The site on this target, an archaeal Roadblock/LAMTOR2 domain-containing protein, mixes greasy and polar chemistry. Phe97, Leu100, Phe101 and Phe134 offer nonpolar surface, while Arg34, Glu35, His65 and His76 can trade water for hydrogen-bonding partners. A nanobody has to accommodate both. All structures and effects on binding here are computed, not measured.

Target: MVSRENIDSVRESMDSFLKSIFGNSLMLWVLVTREGYEVLGNSNNDVLYKQVMSATMSYIYVTAHKSLKRFLGNVHVYSVVVNIRHSDKDYSAVVMFHPLFFLVMMFEREALCKFTENEKEIERALSSHVGRLFTKK

Starting nanobody: QVQLQESGGGLVQAGGSLRLSCAASGSIERFAYFGWYRQAPGKQRELVAVITSGETMYADSVKGRFTISRDNAKNTVYLQMDSLRPEDTAVYYCNAQLNGYYGEAYWGQGTQVTVSS

This is the structural model for those sequences.
């Protein structure tokens, strides 16, 4: 028996959800391993650009979590935001935690308030969509 | 310290089959998941398949051709690869992440799979 909610369906659903929040400000999103290797994503404007941002943000999350845990003990890092100015434009890059995969996003800086206002909703959508990637036996 | 050891790679004709194994140095029930990733020359490492205690996930490019499975008694995870194609040629890596909110991840050394046309 083959039941197929394929990865493309999950990708489309996640893309629509994130676009409903960020609109045209959304530049990329990707689910990645702890080391930044892509599981699923919806930006192909520049494969190297996506790969570099994924690796960088994953490293930043891991480093931040390790450091904070060492000094504070039990701590949960929901996300890390890095605000960037490049070529006279401002962007935000975000890594959000999930037990299996990180979500890395990049969007125009003016949409950062949309992220902060909707962080819990994005976290819940992330968990739901990751769950849909798996097939039970 | 966890060690992961891949085996089963080799040269195979297109349409053929191989089974990869990933042996863990301890109980595989300690891990939230195991995964297989692959990296072809000049490309980034990409996901192939993931298995948890009761669920599986496959990249679209291998769904229906590859099967991931686990044997808790042997502390081993397998990747059965059927209907192999030249584009499946890559180094295949086993990966595992320990249970827990901040579980550490481990990688094997990789095993080469070459599919000739």
């Amino acid at each position: 028996m083959v039941s197929r909610e394929n990865i493309d369906s999950v990708r489309e659903s996640m893309d629509s959800f994130l676009k409903s929040i960020f609109g045209n400000s959304l530049m990329l999103w990707v689910l990645v391993t702890r080391e930044g290797y892509e599981v699923l994503g919806n930006s192909n404007n520049d494969v190297l650009y996506k790969q570099v941002m994924s690796a960088t943000m994953s490293y930043i999350y891991v480093t931040a979590h390790k450091s904070l845990k060492r000094f504070l003990g039990n701590v949960h890092v929901y996300s890390v935001v890095v605000n960037i100015r490049h070529s006279d434009k401002d962007y935000s890059a975000v890594v959000m935690f999930h037990p299996l995969f990180f979500l890395v996003m990049m969007f125009e800086r003016e949409a950062l308030c949309k992220f902060t206002e909707n962080e819990k909703e994005i976290e819940r959508a992330l968990s739901s969509h990751v769950g849909r990637l798996f097939t039970k036996k | 310290q966890v060690q992961l050891q891949e085996s089963g790679g080799g040269l195979v004709q297109a349409g053929g089959s191989l089974r990869l194994s990933c042996a863990a140095s301890g109980s595989i029930e300690r891990f939230a998941y195991f995964g297989w990733y692959r990296q072809a020359p000049g490309k980034q490492r990409e996901l192939v398949a993931v298995i948890t205690s009761g669920e599986t996930m496959y990249a679209d490019s291998v769904k229906g051709r590859f099967t991931i499975s686990r044997d808790n008694a042997k502390n081993t995870v397998y990747l059965q690869m059927d209907s192999l194609r030249p584009e499946d040629t890559a180094v295949y890596y086993c990966n595992a992440q320990l249970n827990g909110y901040y579980g550490e991840a481990y990688w094997g050394q990789g095993t080469q799979v070459t599919v000739s046309s």

Numbering is sequential along each chain. Substitutions are always in the binder, and the residues they contact are the target's.

## Trial 1

Thr52Asp and Gly54Ala alter CDR2 residues that graze Phe134 and Thr135 to Lys137, respectively. Tyr101Pro removes a CDR3 ring lying against His76, Phe97 and Pro99. One would expect this variant to bind far more weakly than the starting design. No reliable pose emerges, so the cause is unclear.

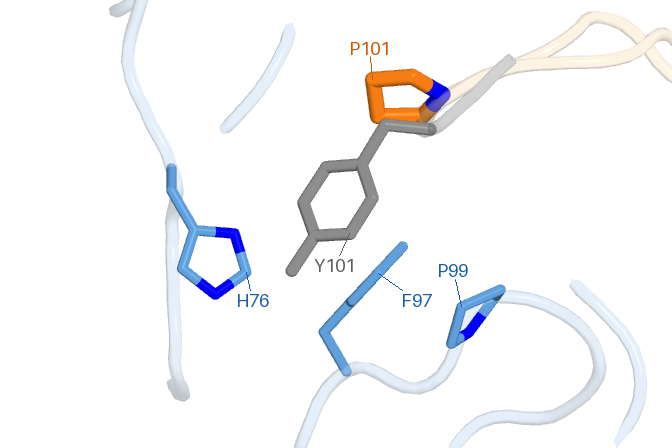
Tyr101Pro on the earlier design's pose near His76, Phe97 and Pro99, with the old side chain gray, the new orange and target residues blue. In every panel, a dashed line is a polar contact in that particular model; some don't hold up in repeat predictions, and the text doesn't count them.

## Trial 2

Tyr101Glu replaces the same ring, and Ala105Ser changes a CDR3 residue that brushes Glu35. The predicted bond with the target is much stronger than in the starting design, and both are kept. Glu101 still rests against His76 and Phe97 and adds a hydrogen bond to His76. Ser105 meets Arg34 and hydrogen-bonds to Glu35. Either new polar partnership may contribute.

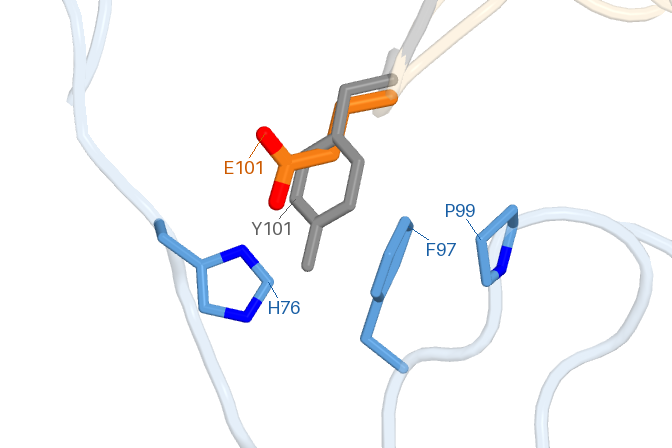
Tyr101Glu beside the target's His76, Phe97 and Pro99.

## Trial 3

Glu55Asp shortens a CDR2 side chain touching Phe134, Thr135 and Lys136. Glu101Asn changes the partner of His76, and Glu104Tyr a CDR3 residue without steady contacts. Together they make for a better predicted binder, and all carry forward. Asp55 retains Phe134 and Lys136, Asn101 makes a backbone hydrogen bond to Arg34, and Tyr104 covers Arg34, Glu35 and Val62. The added aromatic surface plausibly helps, though it is not tested alone.

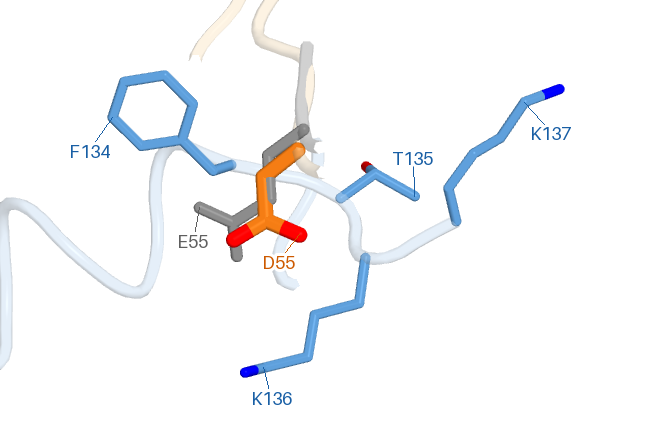
Glu55Asp beside the target's Phe134, Thr135, Lys136 and Lys137.

## Trial 4

Asp55Asn removes the charge beside Phe134 and Lys136. In CDR3, Gln97Arg replaces a residue hydrogen-bonded to Arg34 and the Pro99 backbone, and Gly103Thr one that skims Arg34 and Val62. On this prediction, binding would be much weaker than in the best design so far. The model finds no convincing pose; repulsion between the new arginine and the target's Arg34 is one possibility.

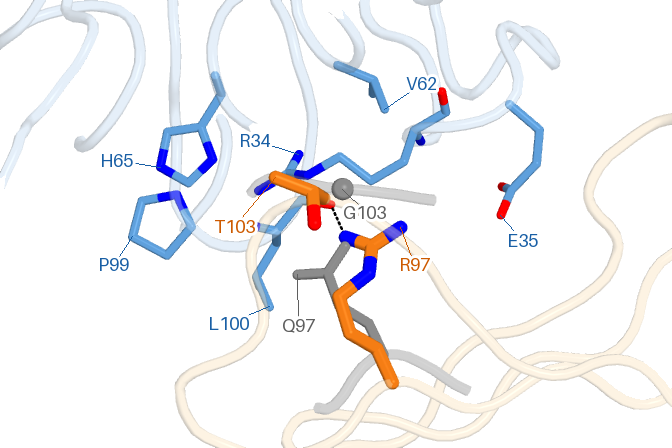
Gln97Arg and Gly103Thr near the target's Arg34, Glu35, Val62, His65, Pro99 and Leu100.

## Trial 5

Asp55Pro alters the neighbor of Phe134 and Lys136, and Ser105Gly removes a hydroxyl bonded to Glu35. Tyr102Phe trims a CDR3 residue that touches Tyr61, His65, His76 and Phe97 and hydrogen-bonds to His76. With these in the sequence, predicted affinity is far lower. Phe102 keeps only His65 and Phe97, Gly105 only its backbone bond, and Pro55 makes glancing contact. The two lost hydroxyls may account for part of the drop.

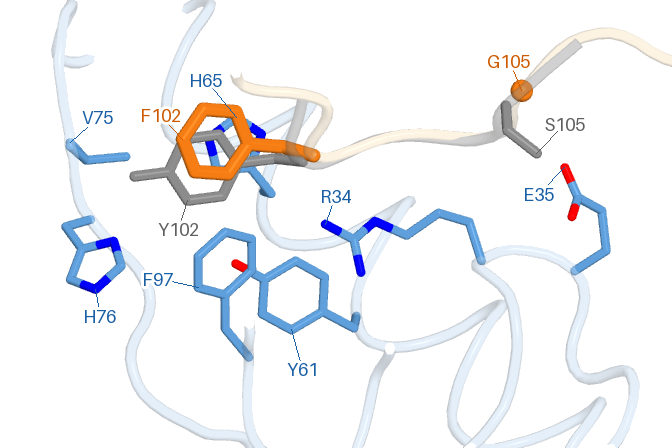
Tyr102Phe and Ser105Gly near the target's Arg34, Glu35, Tyr61, His65, His76 and Phe97.

## Trial 6

Ser53Asp in CDR2 and Leu98Glu in CDR3 put acids at positions with no steady contact. One would expect much weaker binding than from the best design so far. Asp53 only grazes Lys137, and Glu98 stays clear. The binder's Asp55 gains a salt bridge to Lys136, but its Gln97 and Asn101 lose hydrogen bonds to Pro99 and Arg34, suggesting an indirect disturbance of CDR3.

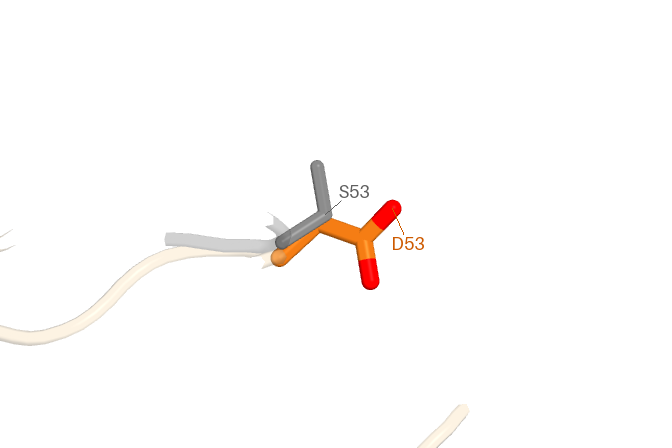
Ser53Asp, with no target residue close enough to draw.

## Trial 7

Tyr58Phe changes a CDR2 residue barely reaching Ile7. Tyr102Ile removes the ring among Tyr61, His65, His76 and Phe97, and Gly103Asp adds an acid near Arg34 and Val62. The modelled bond with the target is far weaker. Asp103 hydrogen-bonds to His65 and Ile102 makes a backbone bond to Arg34, but Tyr61 and His76 are lost. Isoleucine probably cannot span this pocket.

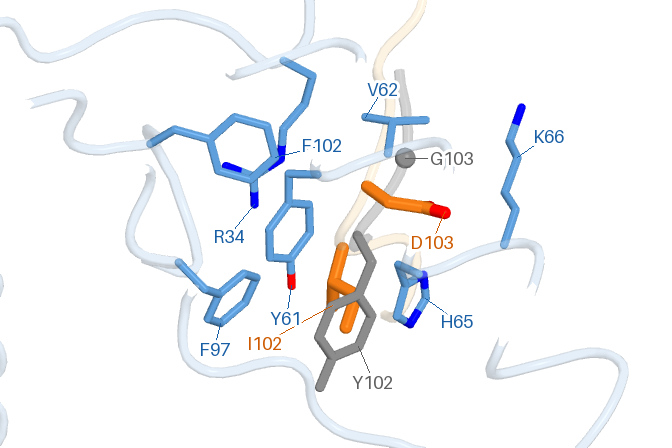
Tyr102Ile and Gly103Asp near the target's Arg34, Tyr61, Val62, His65, Lys66 and Phe97.

## Trial 8

Ala32Phe enlarges a CDR1 residue just touching Leu100. Asp55Phe puts a ring beside Phe134 and Lys136, while Tyr104Val removes one from Arg34, Glu35 and Val62. These make for a far worse predicted binder. Without a dependable pose, added bulk and lost coverage cannot be told apart.

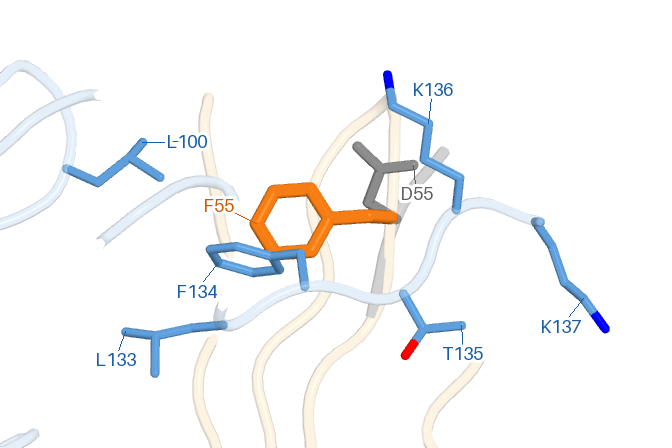
Asp55Phe on the earlier design's pose, near the target's Leu100 and Leu133 to Lys137.

## Trial 9

Leu98Glu and Asn99Ser change CDR3 residues that lack steady contacts. On this prediction, binding would be much weaker. Neither new side chain engages the target, yet the binder's Gln97 and Asn101 lose hydrogen bonds to Arg34, and Gln97 its bond to Pro99. A shift in loop shape may be responsible.

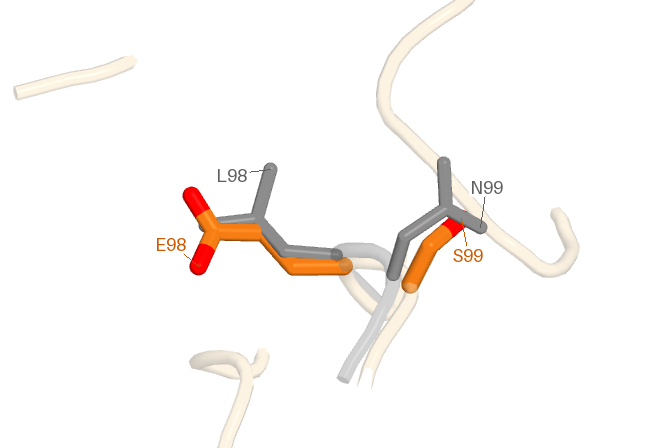
Leu98Glu and Asn99Ser, with no target residue close enough to draw.

## Trial 10

Tyr33Phe alters a CDR1 ring against Leu100 and Phe101. Met57Tyr replaces a CDR2 residue nestled among Val39, Phe101, Leu133 and Phe134, and Tyr104Lys the ring over Arg34, Glu35 and Val62. Once these are in, computed affinity is far lower, and no pose is trustworthy. A rigid tyrosine may fit poorly where flexible methionine sits, although all three changes touch the interface.

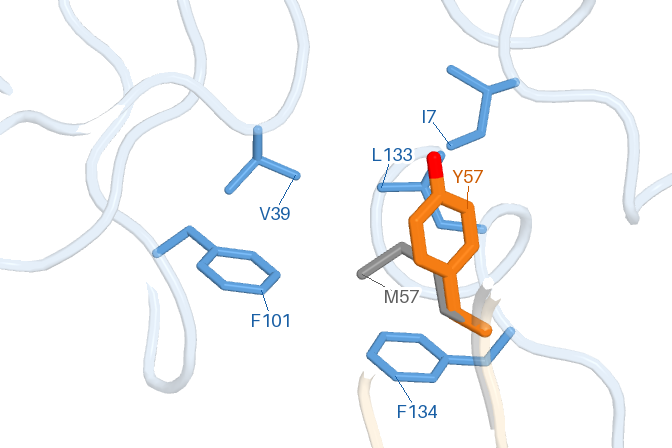
Met57Tyr on the earlier design's pose, among the target's Ile7, Val39, Phe101, Leu133 and Phe134.

## Trial 11

Glu29Asp in CDR1 joins Ser53Asp and Leu98Glu; none of the original residues has a steady contact. One would expect this variant to bind more tightly than the best design so far, and all three are kept. The new residues also stay clear, while the binder's Met57 gains Ile7 and its Asp60 gains Asn6. Only Glu29Asp separates this from trial 6, and the contacts do not explain the reversal.

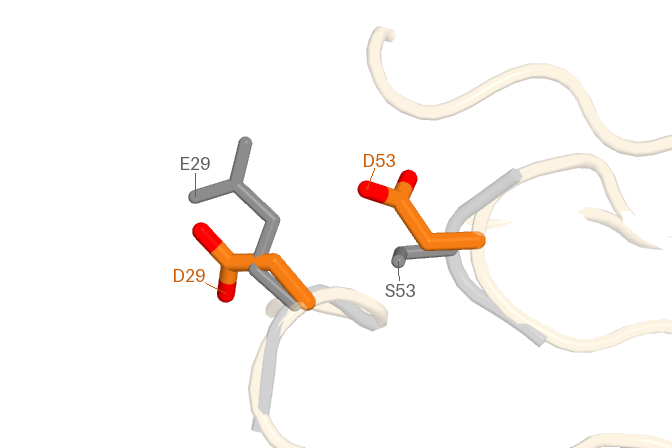
Glu29Asp and Ser53Asp, with no target residue close enough to draw.

## Trial 12

Ala32Leu enlarges the residue near Leu100, and Tyr102Pro removes the ring among Tyr61, His65, His76 and Phe97. The predicted bond with the target is much weaker. Leu32 reaches Pro99 and Leu100, and the binder's Asn101 finds new hydrogen bonds. Pro102 contacts Arg34, Tyr61 and His65 but leaves His76 and Phe97, a loss that perhaps outweighs those gains.

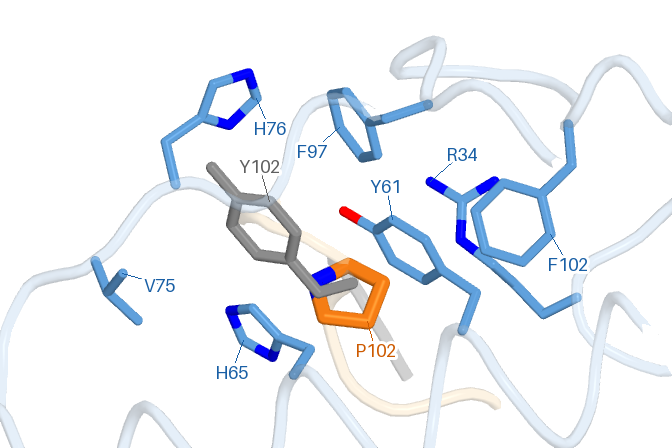
Tyr102Pro near the target's Arg34, Tyr61, His65, His76 and Phe97.

## Trial 13

Asp55Lys reverses a charge that lies by Phe134 and Lys136 and now bonds to the Lys137 backbone. Met57Val shortens the side chain in the Phe101 and Phe134 patch, and Ser105Asn changes a partner of Glu35. They make for a far worse computed binder, with no settled pose. Lysine may repel the target's lysines, and valine may underfill the patch.

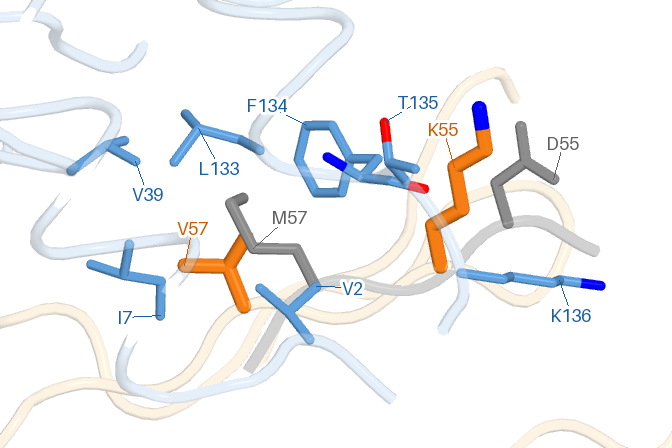
Met57Val and Asp55Lys near the target's Ile7, Val39, Leu133, Phe134 and Lys136.

## Trial 14

Gly54Trp adds bulk where glycine grazes Thr135 and Lys137. Asp55Lys again reverses the charge by Lys136, and Tyr102Thr removes the ring bonded to His76. On this prediction, binding would be far weaker. No credible pose appears; crowding, repulsion or the vacated pocket could each contribute.

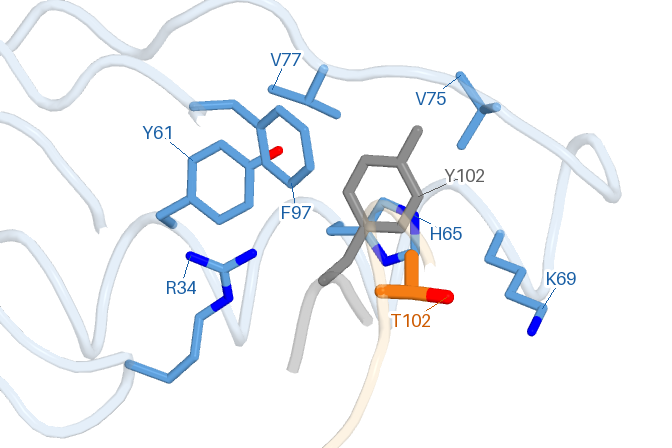
Tyr102Thr on the earlier design's pose, near the target's Arg34, Tyr61, His65 and Phe97.

## Trial 15

Ala32Val enlarges the residue beside Leu100. Gln97Arg replaces a side chain resting on Arg34 and bonded to the Pro99 and Leu100 backbones. With both in place, predicted affinity is much lower. Val32 packs against Leu100 and Arg97 keeps the Pro99 bond, but its positive charge sits close to Arg34. Repulsion would fit trial 4 too.

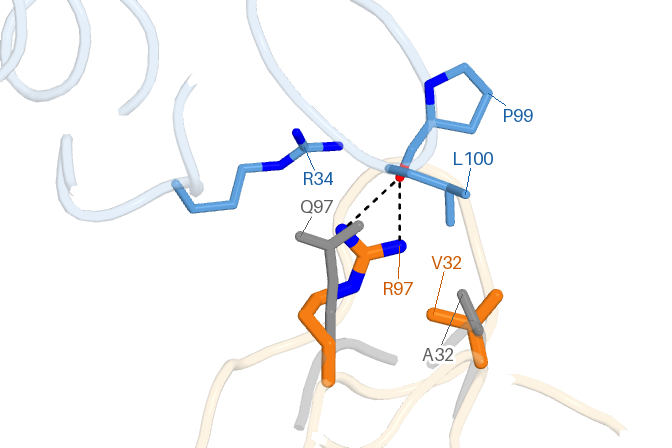
Gln97Arg and Ala32Val near the target's Arg34, Pro99 and Leu100.

## What the target wants

The best design overall comes from trial 11 and is predicted to bind far better than the start. It carries Glu29Asp, Ser53Asp, Glu55Asp, Leu98Glu, Tyr101Asn, Glu104Tyr and Ala105Ser.

Final nanobody: QVQLQESGGGLVQAGGSLRLSCAASGSIDRFAYFGWYRQAPGKQRELVAVITDGDTMYADSVKGRFTISRDNAKNTVYLQMDSLRPEDTAVYYCNAQENGNYGYSYWGQGTQVTVSS

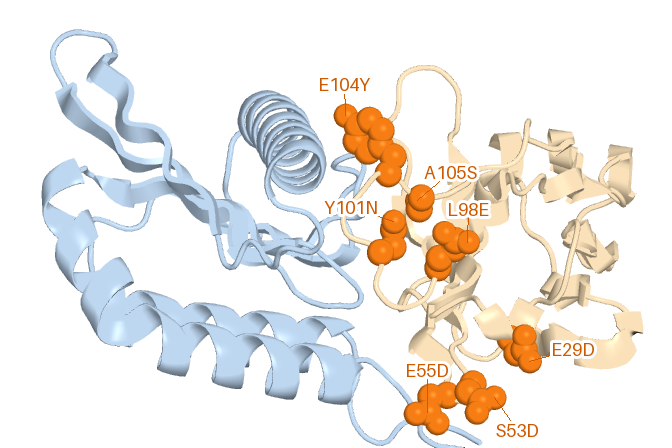
The final complex, target pale blue and binder pale orange, with side chains that differ from the start as orange spheres.

In the binder's CDR3, the predictions favor Tyr102, whose ring and hydroxyl serve the target's pocket around His76 and Phe97. They also favor neutral, polar Gln97 and Asn101 by Arg34, aromatic Tyr104 over Arg34 and Val62, and a small hydroxyl at 105 for Glu35. In CDR2, they favor flexible, nonpolar Met57 against the target's Phe101 and Phe134, and a short acid at 55 near Lys136. The binder's Tyr33 covers Leu100, and its framework Trp107 holds Glu35.

The predictions disfavor positive charge at binder positions 55 and 97, larger residues at 32 and 54, and the replacements tried for Met57, Tyr102 and Tyr104. Every trial combines substitutions, so these preferences remain inferences.